Mutating an antibody Fv against a DUF86 domain-containing protein

The target is a DUF86 domain-containing protein from Victivallales: MNPDINRLEHILKSISRVEETLTVSYDEFICNQDKKDIVFANFAMIGEAAARISDDLQKAHPDVSWKRSIAMRNVLVHNYMAVDYSIVWDTAMDDLPVLKKQIQKILEEISEK

The starting Fv, numbered sequentially along each chain, is: VH: QVQLQESGPGLVKPSETLSLTCTVSGFSVTDRTHHWVRQAPGKGLEWLGVIYTNGKAYYNTPFTSRLTISVDTSKNQFSLKLSSVTAADTAVYYCARLDERVFDHWGQGTLVTVSS VL: EIVLTQSPDFQSVTPKEKVTITCRASQSVIVFLHWYQQKPDQSPKLLIKHTDELVSGIPSRFSGSGSGTDFTLTINSLEAEDAATYYCQQTEELPYTFGQGTKLEIK

All structures and binding effects here are computed predictions, not measurements.

The first step mutates E to M at heavy-chain position 100, in CDR-H3. The glutamate rests against target P97 and forms a salt bridge with target K101. Predicted affinity decreases sharply, and the starting design remains the running best. The variant cannot be placed reliably on the target, plausibly because neutral methionine cannot pair with the lysine's charge.

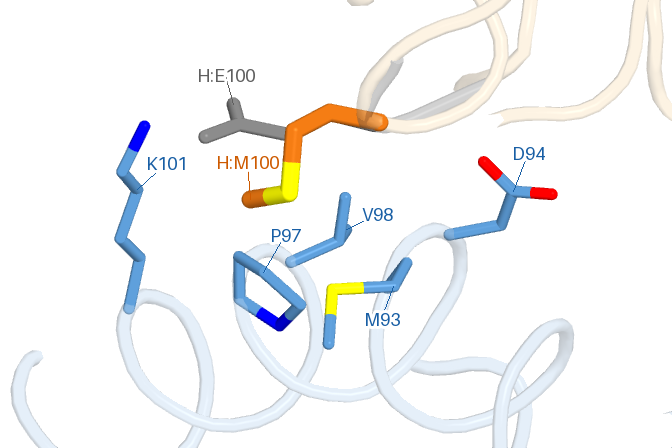
Heavy-chain E100 to M with target M93, D94, P97, V98 and K101, showing the old side chain in gray, the new in orange and the target in blue. In every panel, a dashed line is a polar contact in that particular model; only those that persist from model to model count as bonds in the text.

Next door, heavy-chain R101 lies against target D94 and makes a salt bridge with D95, though it is also near the target's positive R68. With R to Q at position 101, predicted affinity decreases greatly. No dependable complex emerges, suggesting that attraction to the aspartates matters more than relief from repulsion.

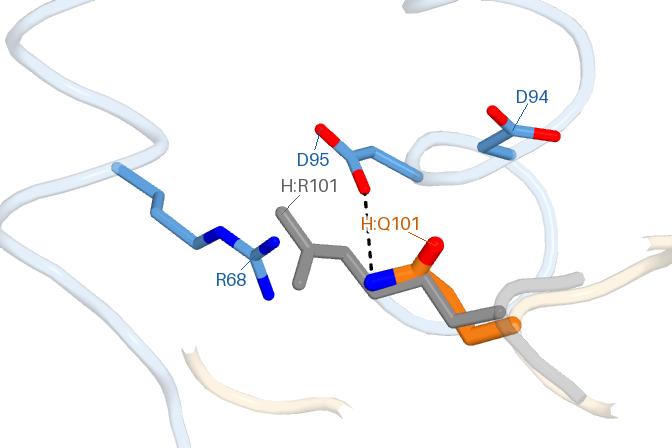
Heavy-chain R101 to Q, with target R68, D94 and D95.

In CDR-H2 comes T to Q at heavy-chain position 53. The threonine touches target Y26 and D90, hydrogen bonding to D90 through both backbone and side chain. The result is a large decrease in predicted affinity, with the binding mode unresolved. Glutamine can donate hydrogen bonds too, but may reach too far.

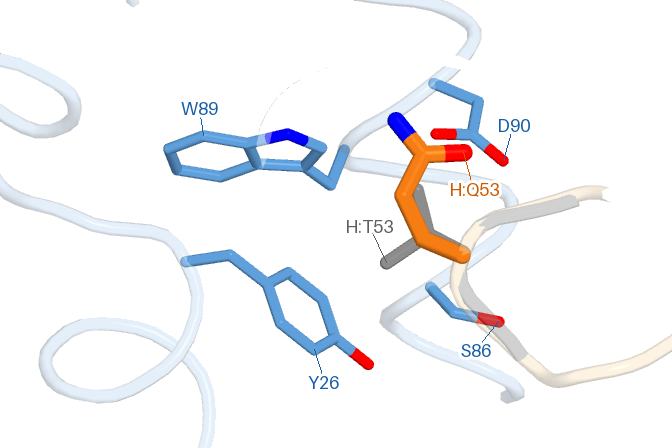
Heavy-chain T53 to Q, with target Y26, S86, W89 and D90.

The mutation Y to F at light-chain position 96 removes a hydroxyl from a CDR-L3 residue that has no consistent target contact. Predicted affinity decreases steeply, and the Fv's placement becomes uncertain. Contacts with the target do not explain this.

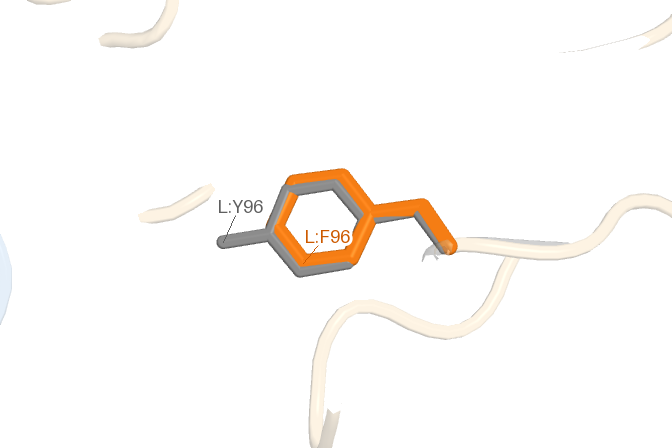
Light-chain Y96 to F, with no target residue near enough to draw.

Back at heavy-chain position 53, T to Y puts a ring in place of the threonine beside target Y26 and D90. Predicted affinity decreases by a wide margin. There is no trustworthy structure to inspect, but tyrosine is probably too bulky to put its hydroxyl where threonine's sits.

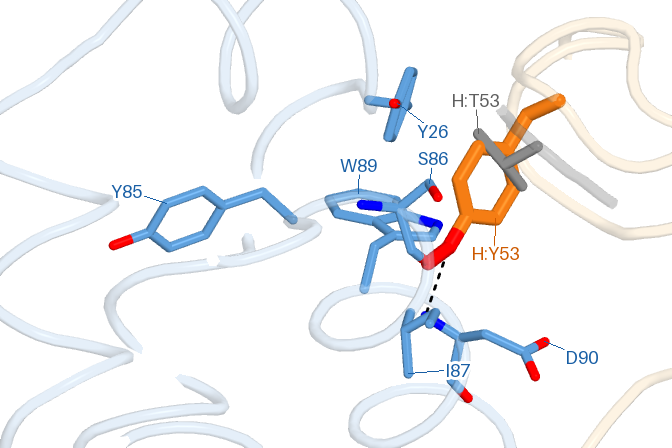
Heavy-chain T53 to Y, with target Y26, Y85, S86, I87, W89 and D90.

The following step, T to D at heavy-chain position 53, swaps the hydroxyl bonded to target D90 for a short acidic group. A large decrease in predicted affinity follows, without a settled binding mode. Aspartate likely turns a hydrogen bond into repulsion between two carboxylates.

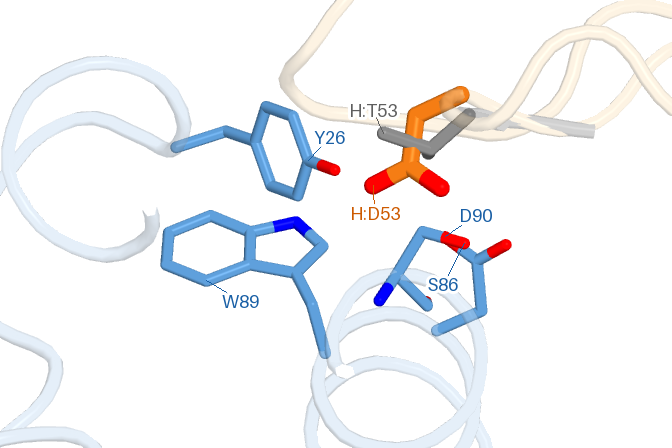
Heavy-chain T53 to D, with target Y26, S86, W89 and D90.

Heavy-chain L98, in CDR-H3, only grazes target D94. Mutating L to H at position 98 strongly decreases predicted affinity and leaves the new contacts uncertain. A rigid, polar ring may fit poorly in space occupied by an aliphatic chain.

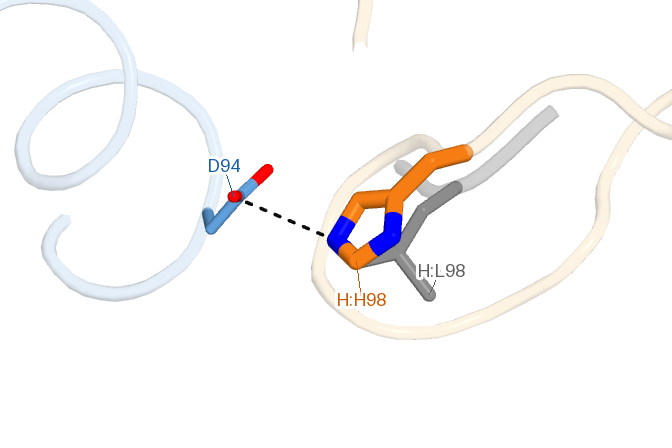
Heavy-chain L98 to H, with target D94.

With R to L at heavy-chain position 101, a hydrophobic residue replaces the arginine that contacts target D94 and D95. Predicted affinity decreases sharply, and no reliable arrangement is found. Leucine and glutamine both lack the positive charge, which points to the salt bridge as the important loss.

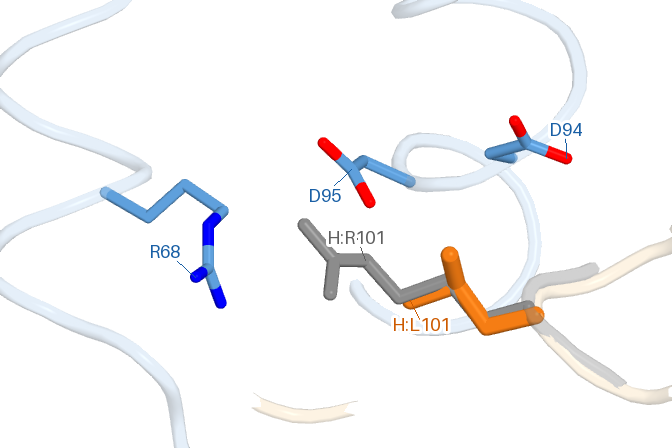
Heavy-chain R101 to L, with target R68, D94 and D95.

In CDR-L1, the next step is V to H at light-chain position 31, where valine sits against target D63. This brings a large decrease in predicted affinity, so the starting design is still the running best. The complex is poorly defined, and one possibility is that histidine crowds the loop.

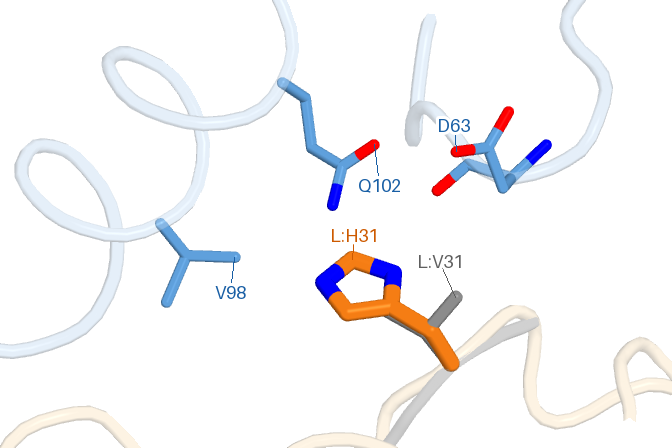
Light-chain V31 to H, with target D63, V98 and Q102.

At heavy-chain position 98, L to M replaces the leucine skimming target D94 with an unbranched side chain. Predicted affinity increases, and this variant becomes the running best. Methionine packs against D94, the backbones of heavy-chain E100 and R101 gain hydrogen bonds to that aspartate, and E100 gains a backbone-to-backbone bond with target M93. Unlike histidine, flexible methionine seems to let CDR-H3 settle against the target helix.

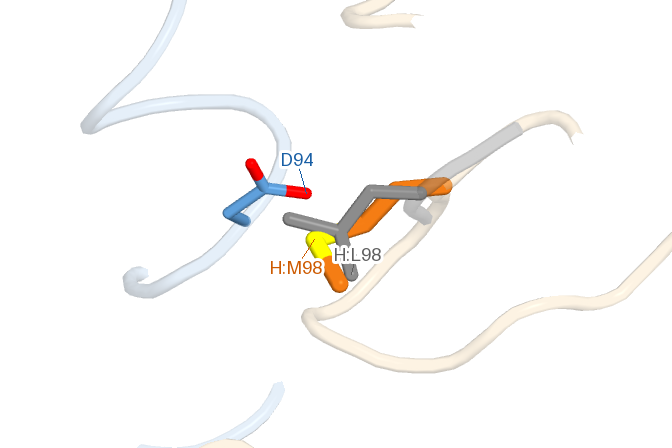
Heavy-chain L98 to M, with target D94.

With M98 carried forward, the next mutation is D to Y at heavy-chain position 31, in CDR-H1. The aspartate's side chain hydrogen bonds to the backbone of target Y26, and its backbone to target W89. Predicted affinity decreases, so D31 stays. The W89 bond survives and heavy-chain T30 now touches Y26, but the bond to Y26 is lost, as is that between heavy-chain E100 and target M93. The added packing apparently cannot repay those losses.

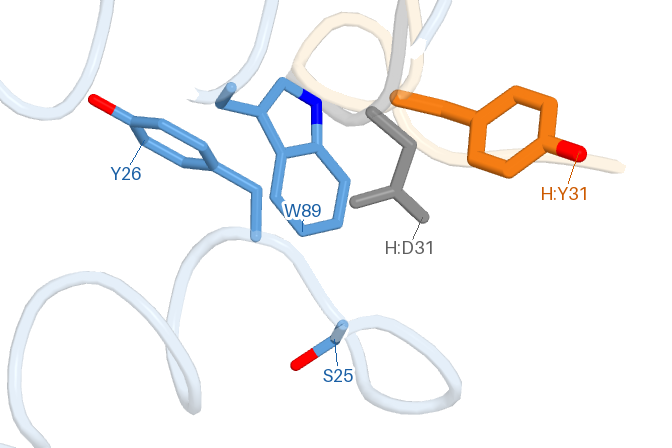
Heavy-chain D31 to Y, with target S25, Y26 and W89.

Light-chain I30, in CDR-L1, lies against target D63 and S65. On mutating I to K at position 30, predicted affinity increases, and the lysine joins the running best. It touches the same two residues. Its long chain probably preserves the packing while its charge complements D63, although no salt bridge is modelled.

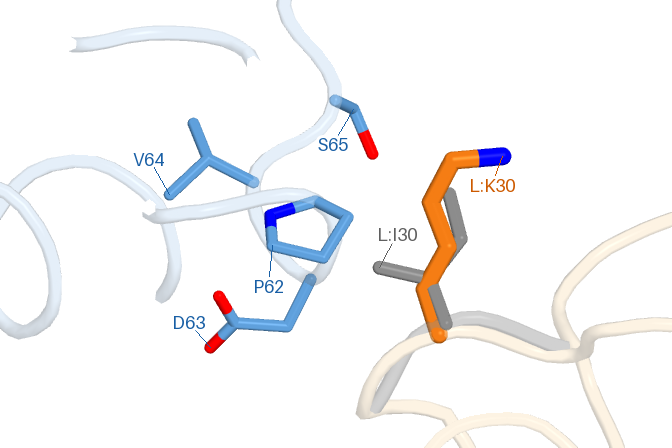
Light-chain I30 to K, with target P62, D63, V64 and S65.

Next is E to Q at light-chain position 92, in CDR-L3. The glutamate holds target R68 through a salt bridge and a backbone hydrogen bond. Predicted affinity decreases greatly, and the variant, which has no clear binding mode, is dropped. Since glutamine has nearly the same shape, the missing charge is the likely cause.

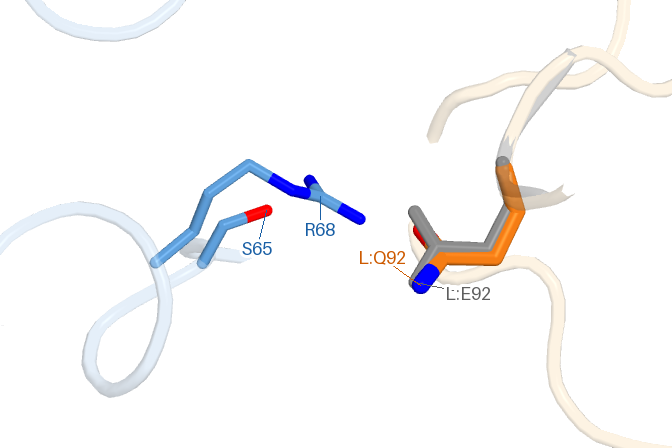
Light-chain E92 to Q, with target S65 and R68.

The mutation T to A at heavy-chain position 53 trims the threonine that makes two hydrogen bonds to target D90. There is a decrease in predicted affinity, and threonine is retained. Alanine keeps no consistent target contact. It adds neither bulk nor charge, so the hydroxyl itself appears to matter.

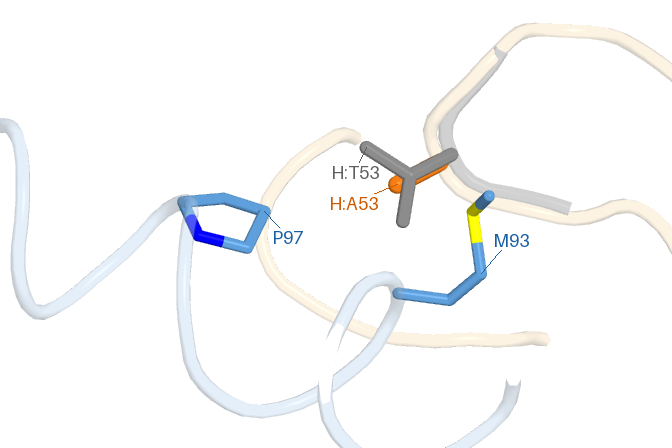
Heavy-chain T53 to A, with target M93 and P97.

The neighbouring CDR-H2 residue, heavy-chain Y52, only brushes target D90. For Y to F at position 52, predicted affinity decreases steeply, leaving the running best as it was. The variant's placement is unreliable. So faint a contact hardly explains the effect, though a wholly nonpolar side chain may be unwelcome here.

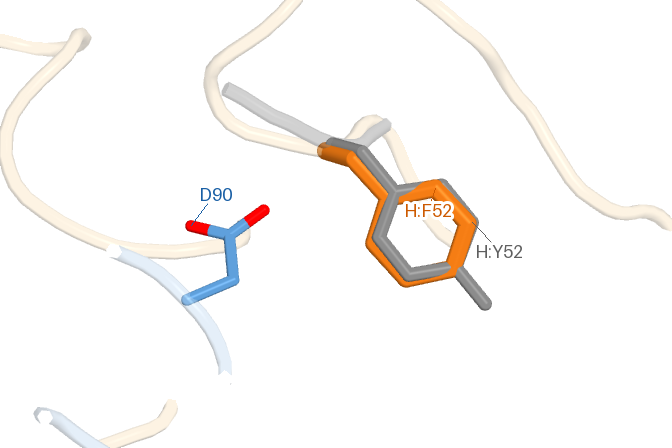
Heavy-chain Y52 to F, with target D90.

Then Y to K at heavy-chain position 52 exchanges that same tyrosine at the edge of target D90 for a flexible, positive side chain. Predicted affinity increases, and the mutation is kept. Lysine's contact with D90 is just as marginal, so the benefit may come from longer-range attraction to this acidic surface.

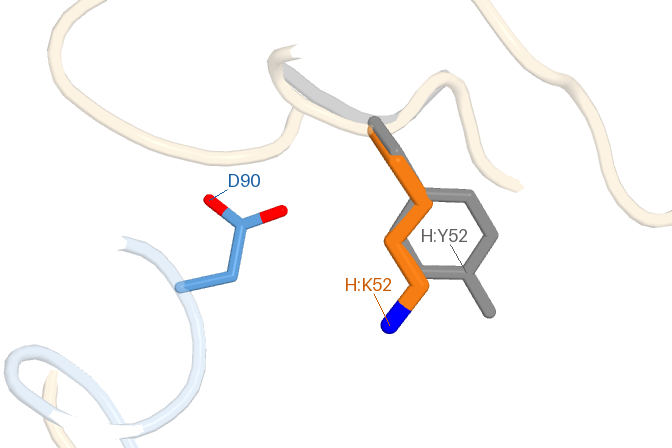
Heavy-chain Y52 to K, with target D90.

The overall best design carries heavy-chain K52 and M98 and light-chain K30, and its predicted affinity is far above that of the start. Its sequence is: VH: QVQLQESGPGLVKPSETLSLTCTVSGFSVTDRTHHWVRQAPGKGLEWLGVIKTNGKAYYNTPFTSRLTISVDTSKNQFSLKLSSVTAADTAVYYCARMDERVFDHWGQGTLVTVSS VL: EIVLTQSPDFQSVTPKEKVTITCRASQSVKVFLHWYQQKPDQSPKLLIKHTDELVSGIPSRFSGSGSGTDFTLTINSLEAEDAATYYCQQTEELPYTFGQGTKLEIK

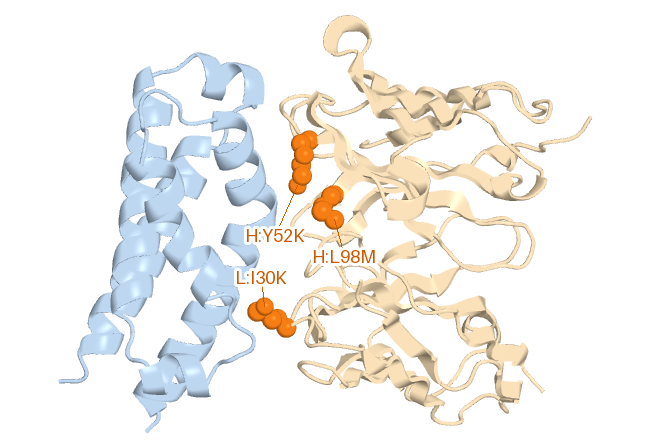
The whole final complex, with the target pale blue, the Fv pale orange and the side chains that differ from the start as orange spheres.

Against this target, the predictions favor matched charges: heavy-chain E100 with target K101, heavy-chain R101 with target D95, and light-chain E92 with target R68. They also favor short hydrogen-bonding side chains, with heavy-chain T53 meeting target D90 and heavy-chain D31 meeting the backbone of target Y26. Flexible, nonpolar methionine suits heavy-chain position 98 beside target D94, while lysine suits heavy-chain position 52 and light-chain position 30, each near a target aspartate.

The predictions argue against neutralizing those three salt bridges, replacing heavy-chain T53, or introducing the rings tried at heavy-chain positions 31 and 98 and light-chain position 31. They also disfavor phenylalanine at heavy-chain position 52 and light-chain position 96, where a residue with little or no target contact still matters to predicted affinity.